Mutating an antibody Fv against ferrous iron transport protein A

The starting design is an Fv that sits across several strands and an adjoining loop of ferrous iron transport protein A from an Acidobacteriota bacterium. All structures and binding effects here are computed, not measured, and may be mistaken.

Target: MTGEPGVSLTELRTGDKARLVSMNPEVELRLFGFGLFPGIEIELLQRFPSYIIRCERTEVALETSVASQVRVTVVR

Starting design: VH: QVQLVESGGGVVQPGRSLRLSCAASGFTLSDYVMHWVRQAPGKGLEWVAVMNQGGDRTDYVDSVKGRFTISRDNSKNTLYLQMNRLRAEDTAVYYCARLIIVTITLDDSYVYIGMDVWGQGTTVTVSS VL: DIQMTQSPSSLSASVGDRVTITCRASQGIYHFLGWYQQKPGKAPKRLIYAADRLASGVPSRFSGSGSGTEFTLTISSVQPEDFVTYYCLQNLELPWTFGGGTKVEIK

Predicted starting complex, target first:
């Protein structure tokens, strides 16, 4: 059942922790500049008005259209 | 140069409707998350409604859900609040506010959110 | 919903006094807290965002501190124009909620 990892970032609930899996190349380029790349663990802080994710000392705000293109696996 | 101006307030009887306008100048309204905030006479501030940049996501405080609708006309650079089935408890000064979201990078990158531009407000009075 | 308890509801001070206003959140809100000033008959004006960042054009006598559930606005030396009302706002989770306000009055 785990052969196809990942859900959209937009499917996380506030407070969920997840691991970045993949994203659209344009989104990846943007997030790379913040040190956010596949394998990094993030926490979802807010879903609306923006998706705000945090990895240790870095927080990034994503619009829905961008967030929907980010795939993650829930880390519980 | 950046400005929000509300209009459309007035005195109405309970059960009636009003539409508030919030005209933006100096910036493009659809580039920002927009809010309505109200203040009853002699009371504190209460958040009422929000619309995202795309206009496809909205939310409301429970007391107005199903009665109030936030909307926008991009060609007029104007935000609206349609208020139906008005109650005495809706009596307030209504403000529109622009939300700004900022990421500041030093050693850390944090997201900062705040309502940076407010209109002067428009008064709605609901009384018999 | 996240409730914000602001205290005191009012206080009296003389020009030059140090004034402290507190907000407590009913659950952790990280740094997602703003402080707003409102003069009678006017729209609110943002003073502090992200708990401790001073907004542009705001005098340095204003400062914010705190994280999690406890937050403080401090005016180091109150000036005549500061005798107005102050609100905190949590902006982590909708519905966004304001504190009940603190009216700072001249003694």
């Amino acid at each position: 059942m785990t052969g196809e990892p990942g859900v959209s970032l937009t499917e996380l609930r506030t407070g969920d922790k997840a691991r970045l899996v993949s994203m659209n190349p344009e989104v990846e380029l943007r997030l790379f500049g913040f040190g956010l790349f596949p394998g990094i663990e993030i926490e979802l802080l807010q879903r609306f008005p923006s998706y705000i994710i945090r990895c240790e000392r870095t927080e990034v705000a994503l619009e829905t259209s961008v967030a929907s293109q980010v795939r993650v696996t829930v880390v519980r | 140069q950046v400005q929000l101006v509300e209009s459309g307030g007035g005195v109405v009887q309970p059960g009636r409707s009003l539409r508030l306008s919030c005209a933006a100048s100096g910036f493009t309204l659809s580039d920002y998350v927009m809010h309505w905030v109200r203040q009853a006479p002699g009371k504190g501030l209460e958040w009422v409604a929000v619309m995202n940049q795309g206009g496809d996501r909205t939310d409301y405080v429970d007391s107005v859900k199903g009665r109030f609708t936030i909307s926008r006309d991009n060609s007029k650079n104007t935000l609206y609040l349609q208020m139906n089935r008005l109650r005495a408890e809706d009596t307030a000064v209504y403000y529109c506010a622009r939300l700004i979201i900022v990421t500041i990078t030093l050693d850390d990158s944090y997201v900062y959110i705040g309502m940076d531009v407010w209109g002067q407000g428009t008064t709605v009075t609901v009384s018999s | 919903d996240i409730q914000m308890t602001q205290s005191p509801s009012s206080l009296s001070a003389s020009v030059g006094d140090r004034v402290t206003i507190t907000c407590r959140a009913s659950q952790g809100i990280y740094h997602f807290l703003g402080w707003y000033q409102q003069k009678p008959g006017k729209a609110p004006k943002r003073l502090i965002y992200a708990a401790d960042r001073l907004a542009s054009g705001v005098p340095s006598r204003f400062s914010g501190s705190g994280s999690g559930t406890e937050f403080t606005l401090t005016i180091s030396s109150v000036q005549p124009e500061d005798f107005v009302t102050y609100y905190c706002l949590q902006n982590l989770e909708l519905p966004w909620t304001f504190g009940g306000g603190t009216k700072v009055e001249i003694k």

Numbering runs sequentially along each chain. CDR-H3 pairs backbone to backbone with target Arg57 and Glu59, while VH Val111 rests on target Ile52, Glu59, Val60 and Ala61. Both chains surround the target's Phe48–Pro49 loop, and VL covers the neighbouring Glu43, Leu45 and Gln46. This design is the first lead.

1. VH D108Y is evaluated for its effect on binding, and the prediction is unfavorable. VH Asp108 lies against target Arg57 and forms a salt bridge with it, which neutral tyrosine cannot do. The mutant has no reliable pose, so the starting arrangement may depend on that charge pair.

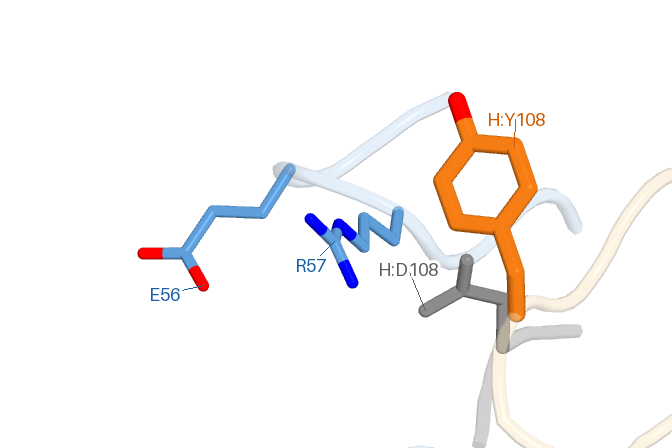
VH D108Y near target Glu56 and Arg57, with the old side chain gray, the new one orange and target residues blue. Each close-up shows one of several predicted models, with close polar atoms joined by dashes; only those that persist from model to model count as bonds in the text.

2. VH V33L/T103Y with VL F32L weakens predicted binding. In the current lead, VH Val33 meets target Pro49, VH Thr103 grazes Phe34 and Glu59, and VL Phe32 covers Leu45 and Ile52. The mutant cannot be placed with confidence, and crowding in VH cannot be separated from loss of the VL ring.

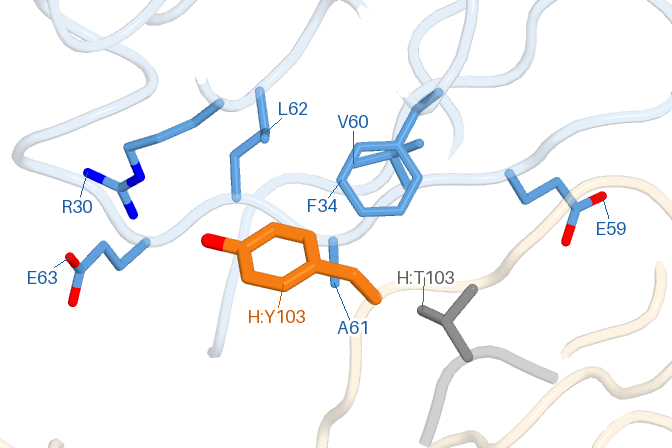
VH T103Y near target Phe34, Glu59, Val60 and Ala61.

3. VH D107E/S109K/I113L presumably makes the binder superior to the current lead, and is carried forward. VH 107 stays clear of the target, Lys109 gives up the serine's backbone pairing, and Leu113 loses a faint contact. VH Asp108 and VL Tyr30 also stop packing against target Arg57 and Arg54, respectively. In exchange, VH Tyr112 settles onto target Gln46 and Ile52 and hydrogen-bonds to Gln46. That may explain the gain, but no single mutation can be credited.

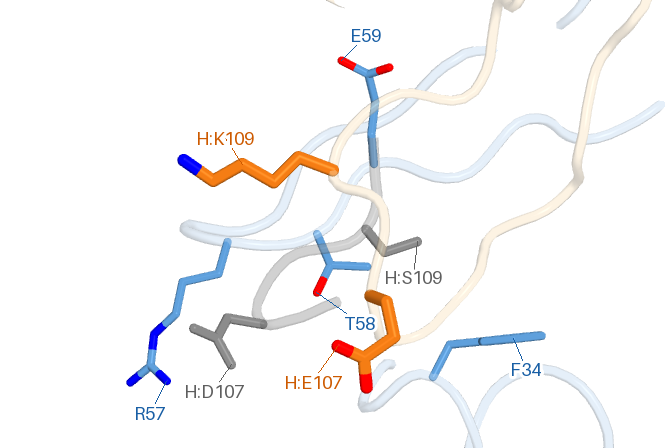
VH S109K/D107E near target Phe34, Arg57, Thr58 and Glu59.

4. Incorporating VH I104N is expected to boost affinity, and this mutant becomes the current lead. The isoleucine lies on target Phe34 and Val60, whereas the asparagine has no lasting contact, and VH Tyr112 loses its new contacts too. However, VH Lys109 now packs against target Thr58 and pairs with the Glu59 backbone. Releasing one hydrophobic contact may let the loop lie better along that strand.

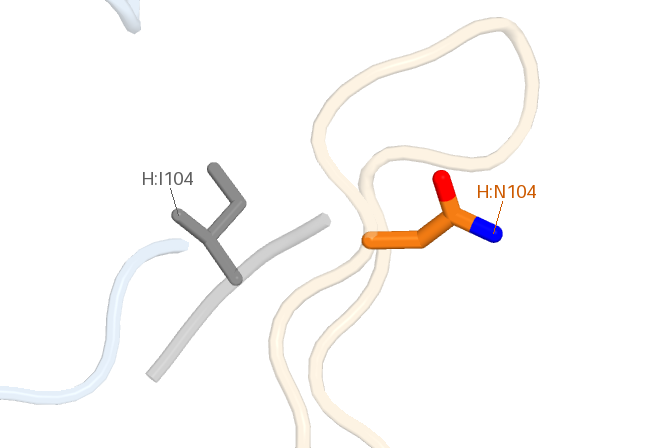
VH I104N, with the old binder laid onto the new pose and no target residue close enough to draw.

5. For VH R57W/V111R, the computed call on binding is strongly unfavorable. Tryptophan keeps VH Arg57's contact with target Phe48 but drops its hydrogen bonds to Thr64 and the Arg47 backbone. Arginine at VH 111, long and charged on a largely nonpolar patch, keeps only target Ile52 and Ala61. The pose shifts, and neither VH 109 nor 111 still bonds to target Glu59. Either mutation could be responsible.

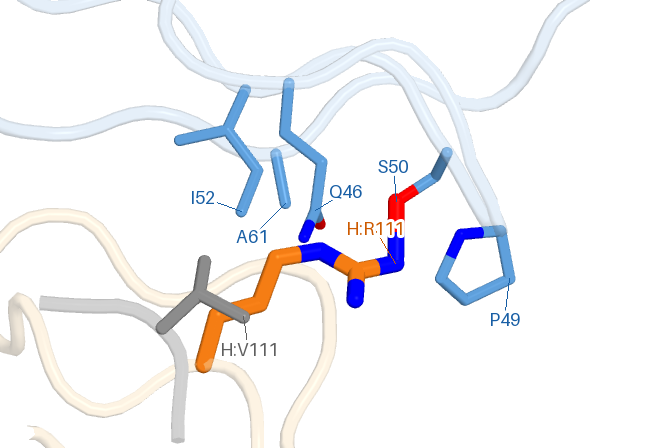
VH V111R near target Gln46, Pro49, Ile52 and Ala61, with the old binder laid onto the new pose.

6. VH R57G/L99V weakens modelled binding. Glycine loses the arginine's hydrogen bonds and only brushes target Phe48, while valine loses the leucine's marginal contact with Pro49. The arginine is the likelier cause, although the mutations are not separated.

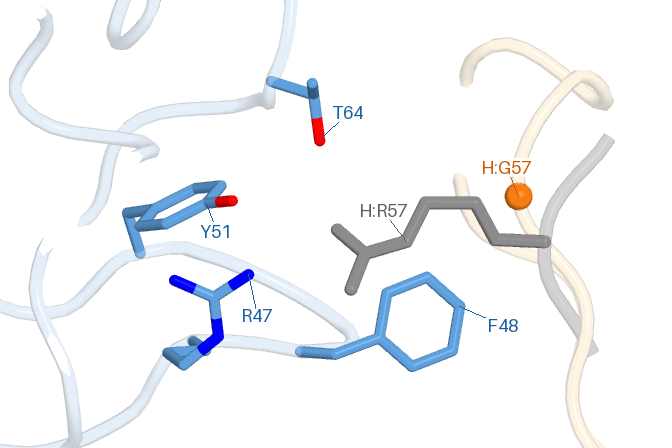
VH R57G near target Arg47, Phe48, Tyr51 and Thr64.

7. VH R57K with VL F32S presumably leaves the binder far inferior to the current lead. No dependable pose emerges. Lysine keeps the charge but lacks arginine's flat, branched hydrogen-bonding group, and serine is too small and polar to cover target Leu45 and Ile52. Both could contribute.

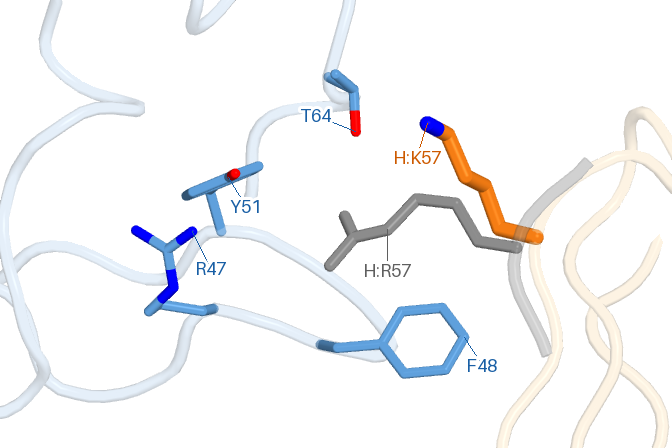
VH R57K near target Arg47, Phe48 and Thr64, with the mutant laid onto the earlier design's pose.

8. Incorporating VL Y30V is predicted to reduce affinity. The tyrosine lies against target Leu45 and hydrogen-bonds to Glu43, while valine only grazes Arg54. The site appears to need both the ring's reach and its polar tip.

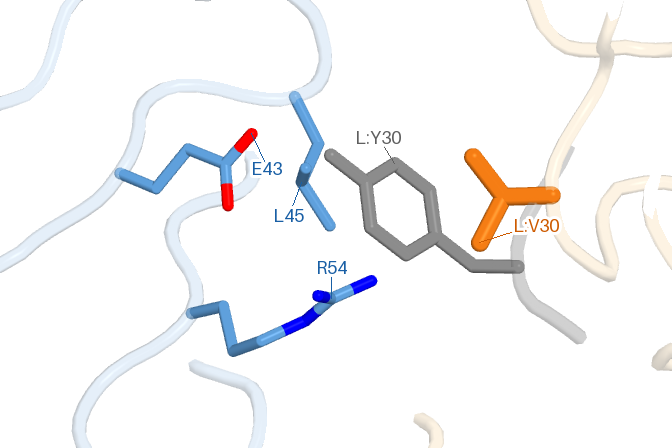
VL Y30V near target Glu43, Leu45 and Arg54.

9. For VH I100A with VL L92N, the binding prediction is strongly unfavorable. VL Asn92 trades the leucine's packing on target Leu45 and backbone bond to Gln46 for a hydrogen bond to the Leu45 backbone. VH 100 has no lasting target contact before or after, yet the pose moves and VH Lys109 leaves target Thr58 and Glu59. The isoleucine may support CDR-H3 from within.

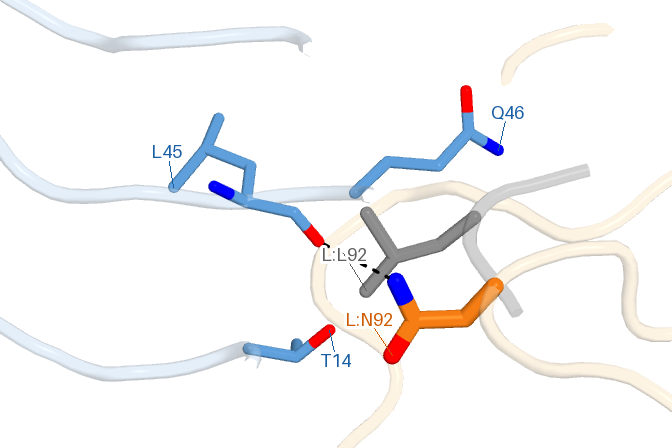
VL L92N near target Thr14, Leu45 and Gln46.

10. VH R57L weakens predicted binding. Leucine still packs against target Phe48 and Thr64 but cannot make the arginine's hydrogen bonds. As a lone mutation, it suggests that nonpolar contact is not enough here.

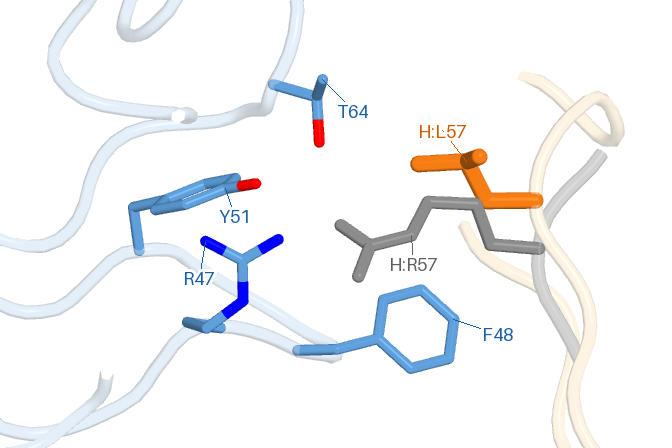
VH R57L near target Arg47, Phe48, Tyr51 and Thr64.

11. In binding, VH K109Q presumably leaves the design on par with the current lead, which is retained. Glutamine packs against target Thr58 and pairs with the Glu59 backbone just as lysine does, so the positive charge seems dispensable.

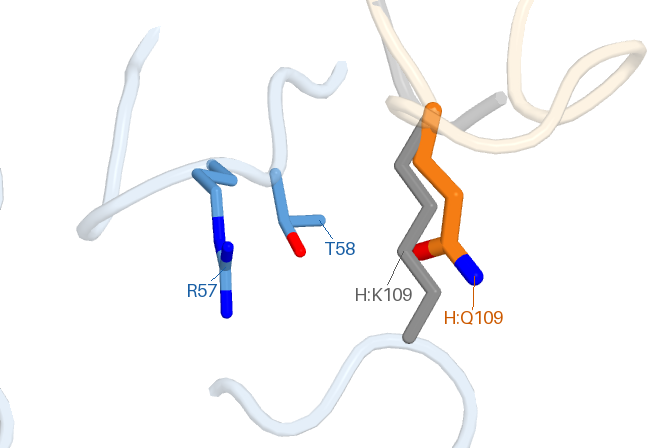
VH K109Q near target Arg57 and Thr58.

12. Incorporating VL L92N alone is expected to raise affinity, and it joins the current lead. The asparagine again hydrogen-bonds to the target Leu45 backbone, this time keeping the backbone bond to Gln46. Its amide probably suits this exposed main chain better than leucine does. VH Leu99 and Ile101 close onto target Pro49 as VL Trp96 leaves it. The loss in mutant 9 therefore points to VH I100A, alone or in combination.

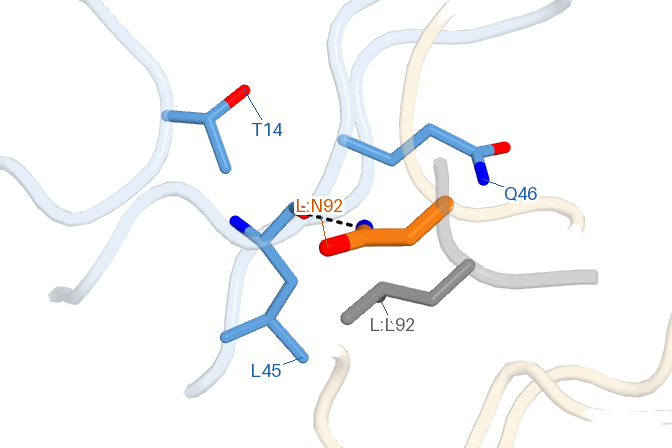
VL L92N beside target Thr14, Leu45 and Gln46.

13. For VH R57K/V111D, the computed verdict on binding is strongly unfavorable. The model settles on no trustworthy pose. Aspartate would put a negative charge on valine's nonpolar seat, next to target Glu59, while lysine may fail to reproduce the arginine's bonds. Their shares of the loss are unknown.

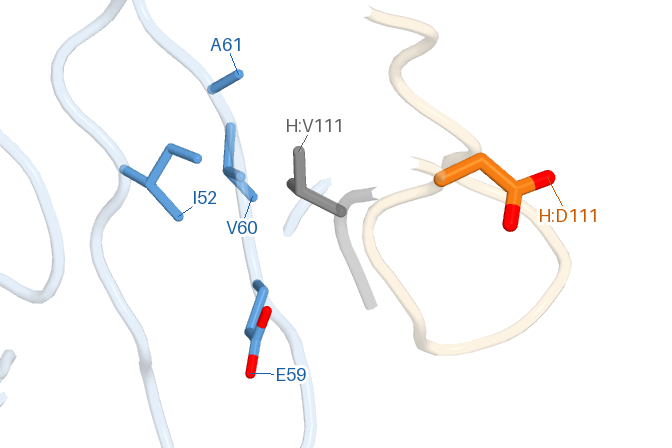
VH V111D near target Ile52, Glu59, Val60 and Ala61.

14. VH V33T/Y110K improves predicted binding and becomes the current lead. Threonine meets target Pro49 as valine did, and lysine lies against Glu59 as tyrosine did. VH Ile101 and Lys109 lose contact with target Pro49 and Arg57, respectively. A positive charge near the glutamate could help, but no salt bridge appears, and the contacts do not explain the gain.

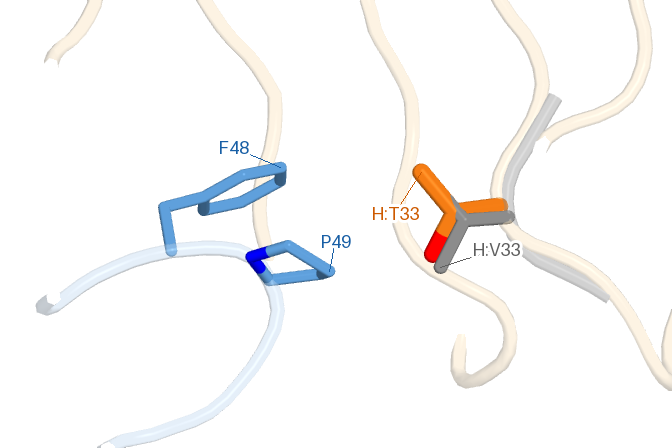
VH V33T near target Phe48 and Pro49.

15. VH N52T/L113K presumably makes the binder much weaker than the current lead. Threonine keeps target Phe48 and adds Pro49, but lysine abandons the leucine's seat, which by now lies on Gln46 and Pro49. VH Lys109 and Lys110 also come off the target's Thr58–Glu59 stretch. The charge at VH 113 may unsettle the loop, though it is not tested alone.

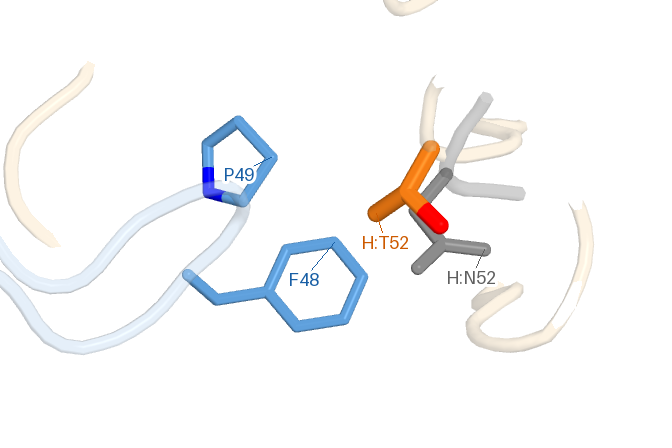
VH N52T near target Phe48 and Pro49.

16. Incorporating VL Y30R/H31Y/N91Y is predicted to cut affinity sharply. The original residues hydrogen-bond to target Glu43, Glu59 and Gln46, respectively, the last through the backbone. The larger replacements may disturb this polar network, but without a credible pose the cause is uncertain.

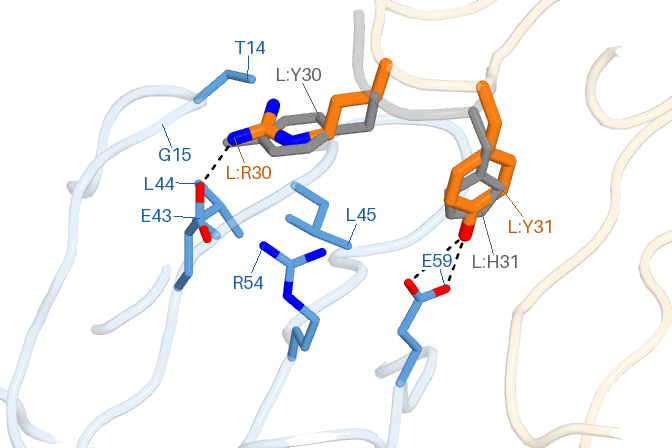
VL Y30R/H31Y near target Glu43, Leu45, Arg54 and Glu59.

17. For VH D108Y/Y112L with VL W96Y, the predicted effect on binding is neutral, and the current lead stays. None of the original residues now contacts the target steadily, and among the replacements only VL Tyr96 brushes Phe48 and Pro49. The contrast with mutant 1 suggests that VH Asp108 matters only while it engages target Arg57, although the accompanying mutations could mask a cost.

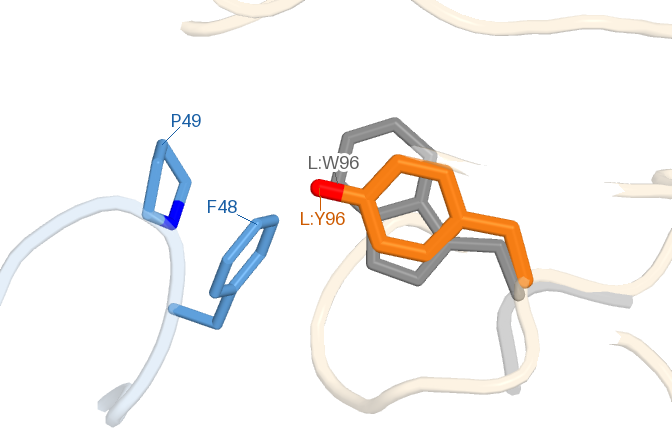
VL W96Y near target Phe48 and Pro49.

18. VL Y30R greatly weakens modelled binding. Arginine keeps contact with target Leu45 and forms a salt bridge with Glu43, but also comes close to the like-charged Arg54. VL Asn92 loses its bond to the target Leu45 backbone, and VL Glu93 and VH Leu113 leave Thr14 and Gln46, respectively. Repulsion and these losses probably outweigh the new charge pair.

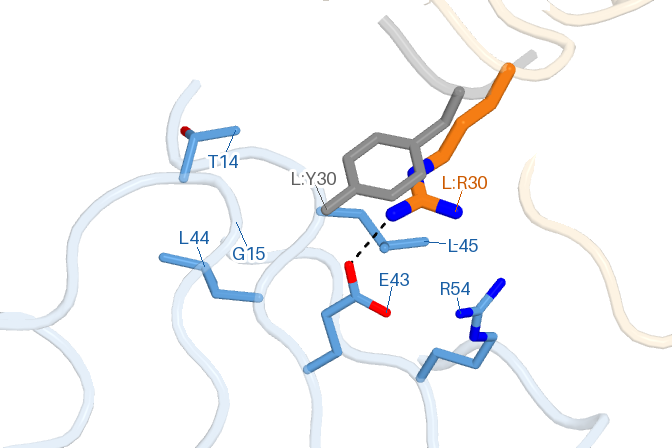
VL Y30R near target Glu43, Leu45 and Arg54.

The best design overall is mutant 14, which carries VH V33T/I104N/D107E/S109K/Y110K/I113L and VL L92N. It is predicted to bind far better than the start, with a confidently modelled interface.

Final design: VH: QVQLVESGGGVVQPGRSLRLSCAASGFTLSDYTMHWVRQAPGKGLEWVAVMNQGGDRTDYVDSVKGRFTISRDNSKNTLYLQMNRLRAEDTAVYYCARLIIVTNTLEDKKVYLGMDVWGQGTTVTVSS VL: DIQMTQSPSSLSASVGDRVTITCRASQGIYHFLGWYQQKPGKAPKRLIYAADRLASGVPSRFSGSGSGTEFTLTISSVQPEDFVTYYCLQNNELPWTFGGGTKVEIK

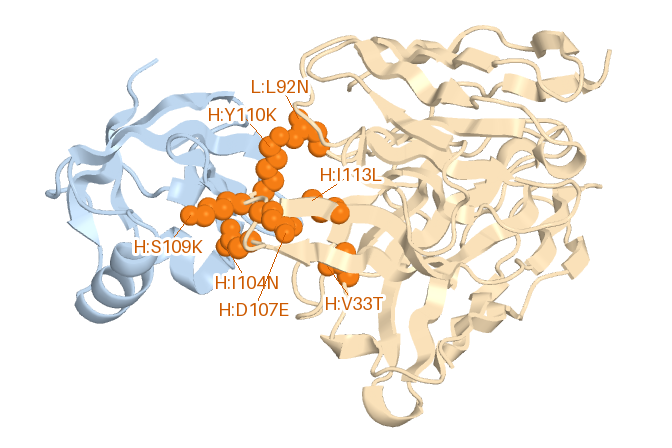
The whole final complex, with the target pale blue, the binder pale orange and side chains that differ from the start as orange spheres.

Against this target, the predictions favor a CDR-H3 that pairs with the Glu59 backbone, with either lysine or glutamine at VH 109. They favor keeping nonpolar Val111 and Leu113 in VH, along with the supporting Ile100, though the evidence for these comes from combined mutations. Hydrophobic contact is not always preferred, since asparagine does better than isoleucine at VH 104.

The target's Phe48–Pro49 loop is held by VH Thr33, Val50, Asn52 and Leu99 and VL Leu94, with VH Arg57 supplying both packing and hydrogen bonds. Along target Glu43 to Gln46, the predictions favor tyrosine at VL 30, asparagine at VL 92 and, less certainly, phenylalanine at VL 32. They argue against replacing VH Arg57, putting charge at VH 111 or 113, shortening VL Tyr30, or setting a positive side chain beside target Arg54.